The starting design was a nanobody directed at an Xcc1710-like domain-containing protein. It sat across a short target helix and a neighbouring strand, with CDR1 and CDR2 on the helix and CDR3 reaching over to the strand. The structures and binding changes described here came from computer prediction, not from the lab.

Target: MSLQLQTDSGQKLFTGHGEGYVSVNTHRYRQPIVVMAAEVRTDWPATDFAALTSAHFEYFLALQPEVLLLGTGARQQFAHPELYRELIKARIGIEFMDTPAACRTYNILVAEDRKVVAAVLI

Starting nanobody: QVQLVESGGGLVQSGDSLRLSCTASGRLSRFLAVGWYRQAPGKRRELVADIVLFGEDEYADSVKGRFTISRDNTKDTVYLQMNSLKPEDTAVYYCNAMIFNRAGNYWGKGTQVTVSS

A model of the two together, with the target as the first chain:
Amino acid sequence: MSLQLQTDSGQKLFTGHGEGYVSVNTHRYRQPIVVMAAEVRTDWPATDFAALTSAHFEYFLALQPEVLLLGTGARQQFAHPELYRELIKARIGIEFMDTPAACRTYNILVAEDRKVVAAVLI
Amino acid sequence: QVQLVESGGGLVQSGDSLRLSCTASGRLSRFLAVGWYRQAPGKRRELVADIVLFGEDEYADSVKGRFTISRDNTKDTVYLQMNSLKPEDTAVYYCNAMIFNRAGNYWGKGTQVTVSS
């Protein structure tokens, strides 16, 4: 009933995940996405973890996150810091984790009013 | 849980030197970047010097040739050697670090440097 409008105040939250997808609010996504409180973006050109380039990390410079979470898919994987040295220079920290963990951590940090961006691979 | 503790600040005269230290409670070998920032009253916090993994050390133009940043991984400590100090260097100096696979930045509480003429 219908005062759930506080839960729909425009804040984007992960609401599910499974084989080959994640859900944000009422939408299911079967492609990599970038999620922040105000919006979901589908224009991040990443495909899978092995194909990540420095340009894929530089995408986040314009977003100026306090916290950047990178969901690496079914397993946690780590990129070499040289690939994201421009984020390091800008003092944008990044945390790699499996995608289900990134979804849960994002929701916690948004609830704490942190400026968090979650970039998740499927 | 990384803590950064600055020391070495104080009151000195123009032309003097000071050496600031920042000791980390974790291993410096895990740091992606460490550095010094400063904030004078009424001004924004500004970069003074830093060491970035896979990059050259960086200095603010106003301190080049006078300040030197260095690190000692065996003591988990970063130093800022400050020579030829000027009244314009008066500020609170903060240590900052980024650590591999930890979101966010770590800041010390700061140490006051006051340079009288």

Numbering runs sequentially along each chain, with no antibody scheme. The nanobody's Leu32, Val52, Phe54, Met98 and Phe100 covered a largely nonpolar patch around the target's Pro81 and Ile88. Its Asp50, Asn96 and Asn105 made polar contacts with the target's Arg91, while its Asn101 and Ala103 hydrogen-bonded to the strand. Each round made replacements in the parent, the best nanobody so far.

Round 1 tried Val34→Ala/Asp50→Arg/Asn101→Tyr and scored far below the parent. No reliable pose emerged. Arginine put a positive charge where Asp50 had paired with the target's Arg91, and tyrosine removed an amide that had bonded to the target's Phe96 backbone. Either could have hurt.

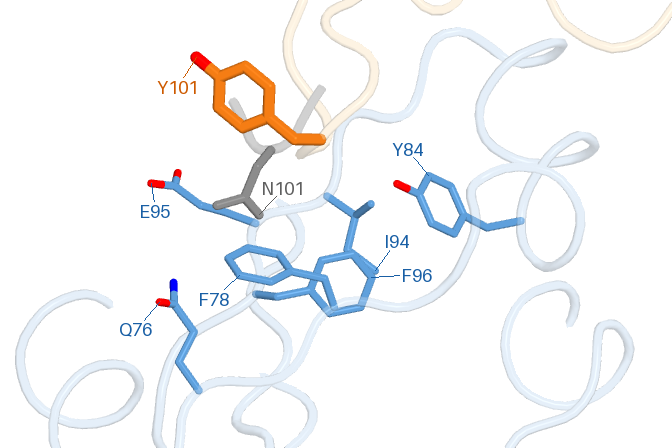
Asn101→Tyr laid onto the parent's pose near the target's Phe78, Glu95 and Phe96, with the old side chain gray, the new one orange and target residues blue. Dashes in these pictures mark polar contacts in a single prediction; the discussion ignores those that don't recur across predictions.

Round 2 made Gly55→Asp, and the modelled interaction got stronger. Glycine had made no lasting contact, whereas the aspartate lay against the target's Lys89, plausibly helped by their opposite charges. The nanobody's Ala33 also picked up the target's Arg91. This became the parent.

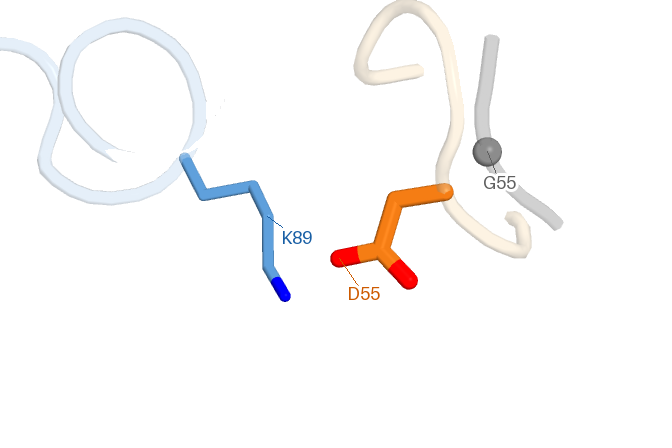
Gly55→Asp beside the target's Lys89.

Round 3, Val52→Ile/Asn101→Ser/Arg102→Pro, was far inferior by the score and could not be placed with confidence. Val52 had rested on the target's Ile88 and Lys89, and Asn101 on its Phe78, while Arg102 had only grazed the strand. Extra bulk, a shorter polar side chain and a stiffer loop were all possible causes.

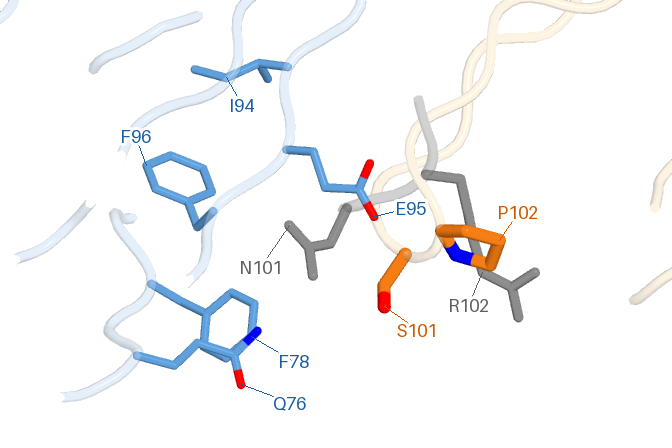
Asn101→Ser and Arg102→Pro near the target's Phe78, Ile94, Glu95 and Phe96.

With Leu32→Ile/Phe100→Asn/Asn105→Pro in round 4, the modelled interaction became much weaker. The pose was uncertain. Leu32 and Phe100 had both covered the target's Pro81, a job that seems ill suited to polar asparagine, and proline could not supply Asn105's hydrogen bond to the target's Arg91 backbone.

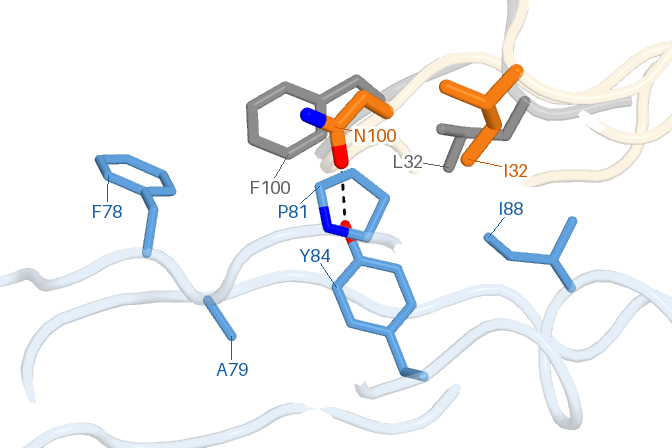
Phe100→Asn and Leu32→Ile around the target's Phe78, Pro81 and Ile88.

Round 5 tested Met98→Leu, which scored above the parent. Methionine had touched the target's Ile88 and Arg91. Leucine kept both and added Ile92 and Gly93, suggesting that its branched shape fitted the end of the helix more snugly. It was carried forward.

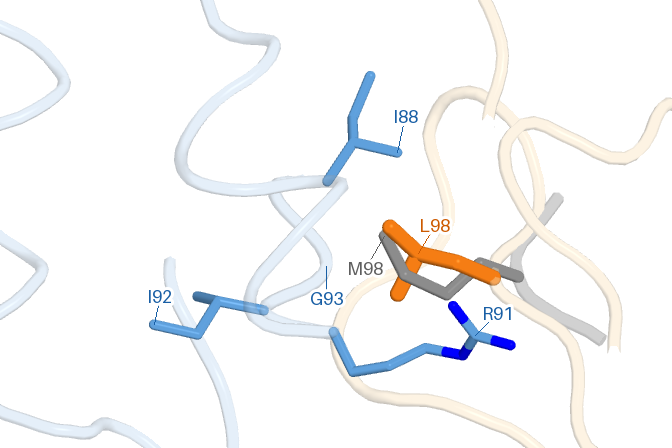
Met98→Leu against the target's Ile88, Arg91, Ile92 and Gly93.

Round 6 combined Glu58→Ile/Arg102→Ile/Gly104→Pro and scored about level with the parent. Ile58 found the target's Lys89, but positions 102 and 104 still only brushed the surface. Elsewhere, gains were matched by losses, including Leu98's contact with the target's Ile92. The parent stayed.

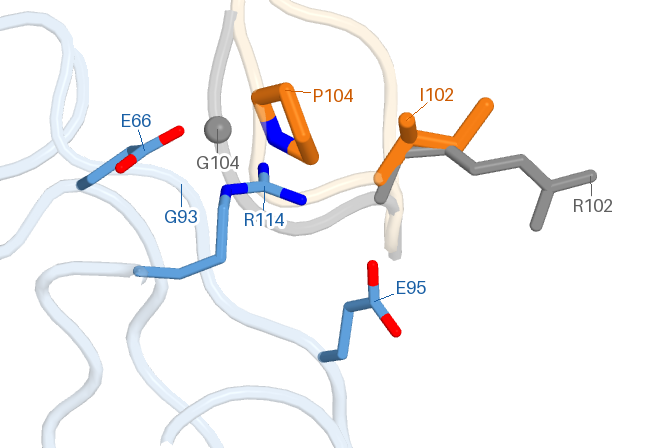
Arg102→Ile and Gly104→Pro near the target's Glu66, Gly93, Glu95 and Arg114.

In round 7, Phe54→Leu/Asp55→Glu/Asn101→Thr left the modelled interaction far weaker. No dependable pose was found. In the parent, Phe54 spread over the target's His80, Pro81, Glu82 and Arg85, and Asp55 formed a salt bridge with its Lys89. The replacements looked mild, but they altered the size or shape of three contacting side chains at once.

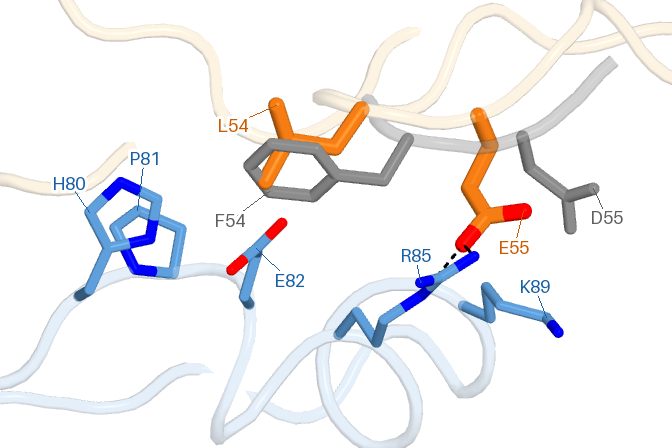
Phe54→Leu and Asp55→Glu by the target's Pro81, Glu82, Arg85 and Lys89.

Round 8 tried Asp50→Tyr, and the score hardly moved. The ring lay against the target's Arg91 in place of the salt bridge. The nanobody's Asn96 lost its hydrogen bond to that arginine, while Glu58 gained a salt bridge to it. Arg91 apparently accepted different partners, and the parent was retained.

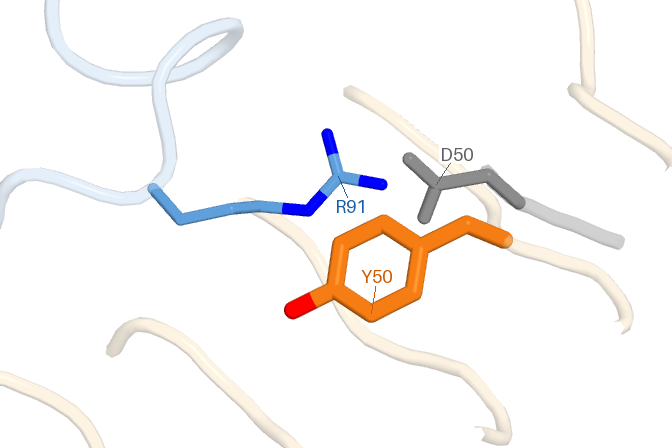
Asp50→Tyr next to the target's Arg91.

Round 9, Phe54→Thr/Asp55→Asn/Ala103→Met, was inferior by the score. Thr54 lost the phenylalanine's hold on the helix, although the nanobody's Leu53 moved in, and neutral Asn55 no longer paired with the target's Lys89. Met103 added contacts with the target's Glu95 and Leu109, but the blame could not be divided among the three.

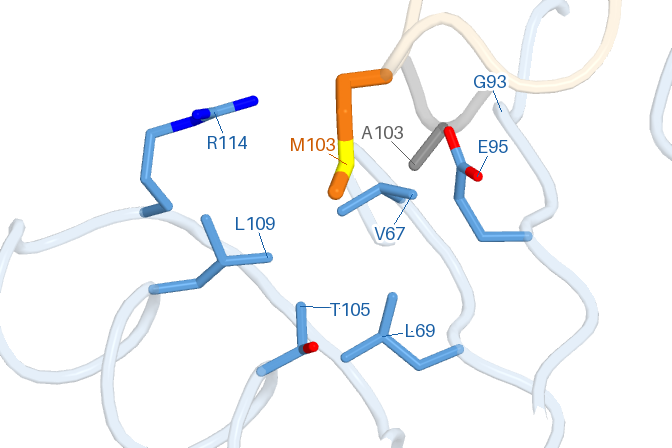
Ala103→Met among the target's Val67, Glu95 and Leu109.

Round 10 brought Val52→Ile/Asp57→Asn/Asn101→Ser and scored well below the parent. Ser101 only skimmed the strand, without the asparagine's contact with the target's Phe78 or its bond to the Phe96 backbone. Position 52 shifted from the target's Lys89 to Ile88, and Asp55 also let go of Lys89. Position 57 made no steady contact in either form.

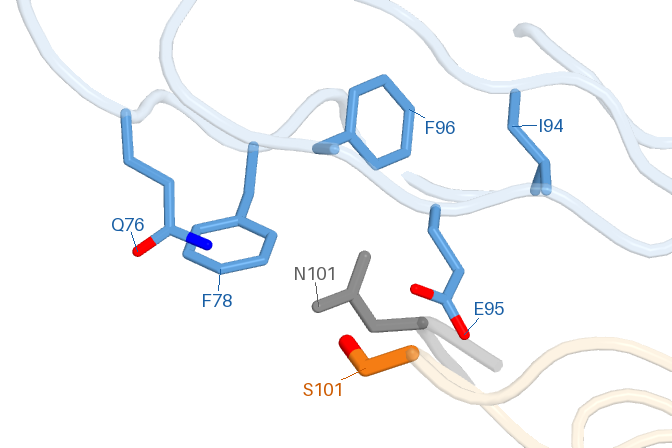
Asn101→Ser facing the target's Phe78, Glu95 and Phe96.

Round 11 made Asn101→Gly alone, and the modelled interaction weakened sharply. Packing against the target's Phe78 and Glu95 disappeared, along with the bond to its Phe96 backbone. The nanobody's Ala103 also lost its backbone hydrogen bond to Glu95. The asparagine therefore seemed to hold this stretch of CDR3 against the strand, which would fit the poor results whenever it was replaced.

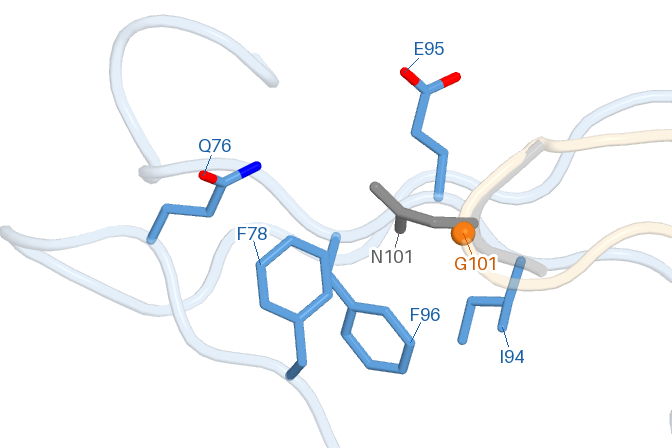
Asn101→Gly near the target's Phe78, Ile94, Glu95 and Phe96.

Round 12, Asp50→Ser/Asn96→Lys/Phe100→Leu, was superior by the score. Ser50 and Lys96 gave up the salt bridge and hydrogen bond to the target's Arg91, while Leu100 kept the phenylalanine's contact with its Pro81. Phe54 gained the target's Ile88, but a few other contacts faded. The contacts did not clearly explain the gain, and all three replacements passed together into the new parent.

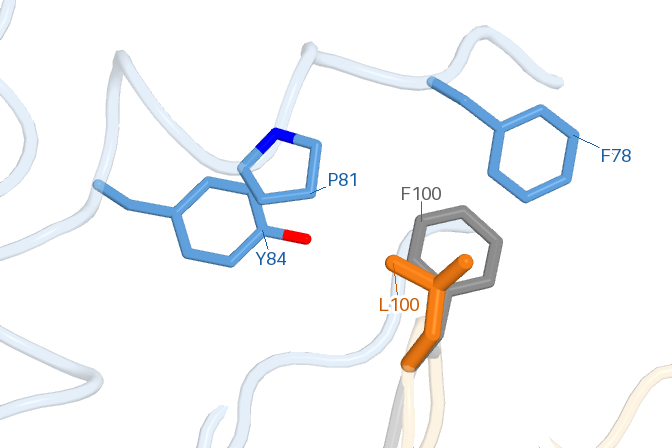
Phe100→Leu beside the target's Phe78, Pro81 and Tyr84.

Round 13 tested Val52→Ile by itself, and it scored far below the parent. Valine had sat on the target's Ile88, whereas isoleucine leaned on Arg91. A new salt bridge from Glu58 to that arginine did not compensate. One extra carbon was apparently too much for a close fit against the helix.

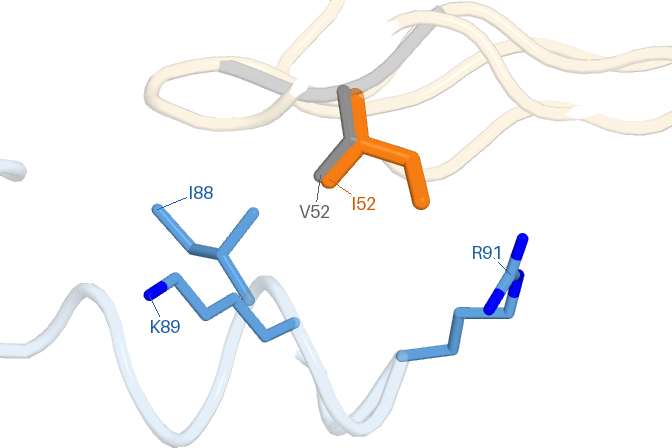
Val52→Ile near the target's Ile88, Lys89 and Arg91.

Round 14 joined Val52→Ile/Lys96→Asn/Asn101→Gly and proved greatly inferior by the score. The pose shifted. Ile52 stayed on the target's Ile88, Asn96 regained its bond to Arg91, and Gly101 traded contact with Phe78 for a backbone bond to Ile94. Meanwhile the nanobody's Phe54 lost the target's Arg85 and Ile88, and Asp55 lost Lys89. Two of these replacements had already been costly on their own.

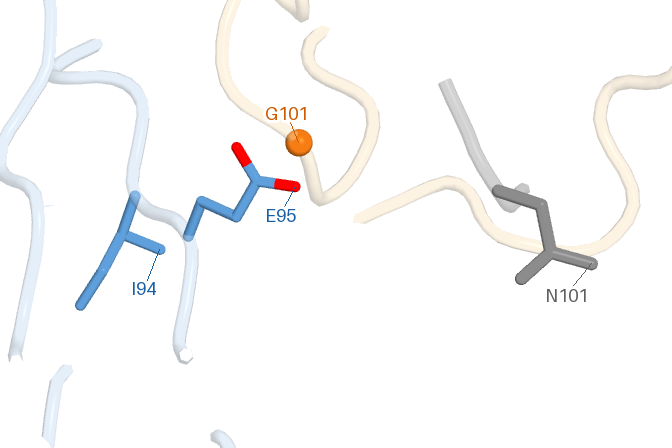
Asn101→Gly by the target's Ile94 and Glu95, with the parent laid onto the variant's pose.

After Ala103→Tyr in round 15, the modelled interaction was much weaker. Alanine had sat on the target's Val67. Tyrosine reached its Leu69, Glu95, Met97 and Thr105 and kept the backbone bond to Glu95, but the nanobody's Leu32 and Leu100 both came off the target's Pro81, and Phe54 came off Ile88. Bulk at the strand may have levered the nanobody away from its helix contacts. Met103 had likewise come with a loss at Pro81.

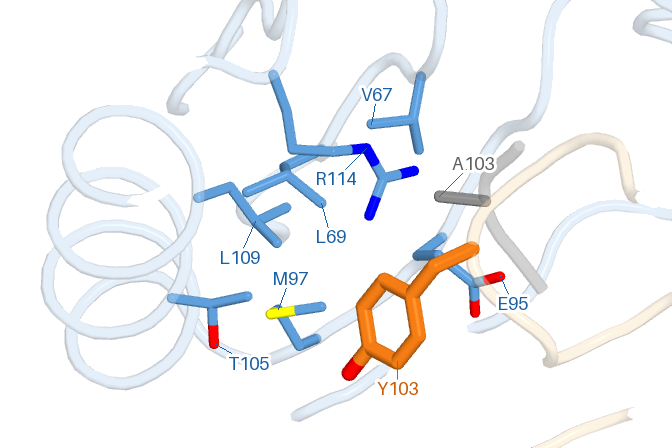
Ala103→Tyr among the target's Val67, Leu69, Glu95, Met97 and Thr105.

Round 16 tried Glu58→Ile, which scored far below the parent. No trustworthy pose remained, and since Glu58 had made no steady contact, the contacts offered no explanation. The same replacement had been tolerated in round 6, with other replacements and a different parent, so its effect seemed to depend on context.

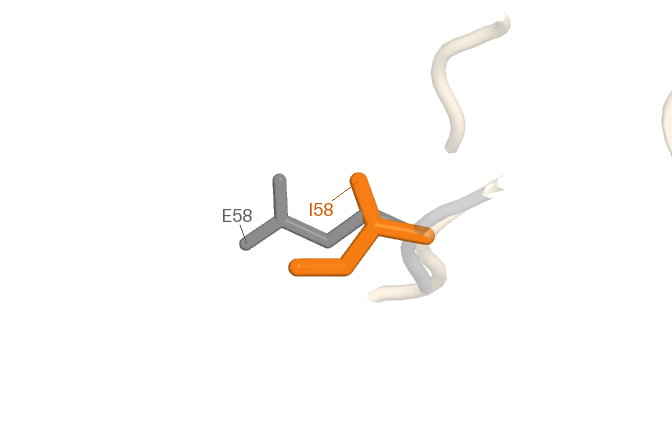
Glu58→Ile laid onto the parent's pose, with no target residue close enough to draw.

The best design was the one from round 12, carrying Asp50→Ser/Gly55→Asp/Asn96→Lys/Met98→Leu/Phe100→Leu. It scored far above the starting design, and its interface was predicted with confidence.

Final nanobody: QVQLVESGGGLVQSGDSLRLSCTASGRLSRFLAVGWYRQAPGKRRELVASIVLFDEDEYADSVKGRFTISRDNTKDTVYLQMNSLKPEDTAVYYCKALILNRAGNYWGKGTQVTVSS

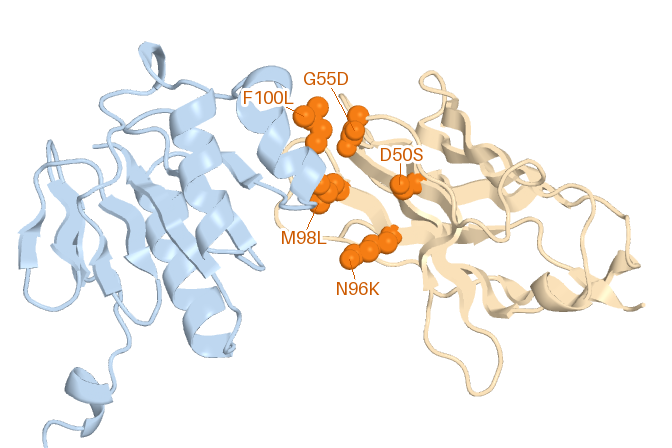
The whole final complex, with the target pale blue, the nanobody pale orange and the side chains that differ from the start as orange spheres.

For this target, the predictions favor well-fitted nonpolar cover over its Pro81 and Ile88, supplied by the nanobody's Leu32, Val52, Phe54, Leu98 and Leu100. They favor an aspartate at position 55 facing the target's Lys89, and leucine over methionine at 98. In CDR3, they favor Asn101 against the target's Phe78 and a small Ala103 on its Val67, with a backbone bond to Glu95. Asn105 kept its bond to the target's Arg91 backbone, while a salt bridge to that arginine appeared dispensable.

The predictions argue against enlarging the nanobody's Val52 or Ala103, replacing Asn101, or putting isoleucine at 58 in the final design. Shrinking Phe54 also looks risky, though it was never tested alone. Extra contacts at one spot deserve caution when they cost the modelled hold on the helix.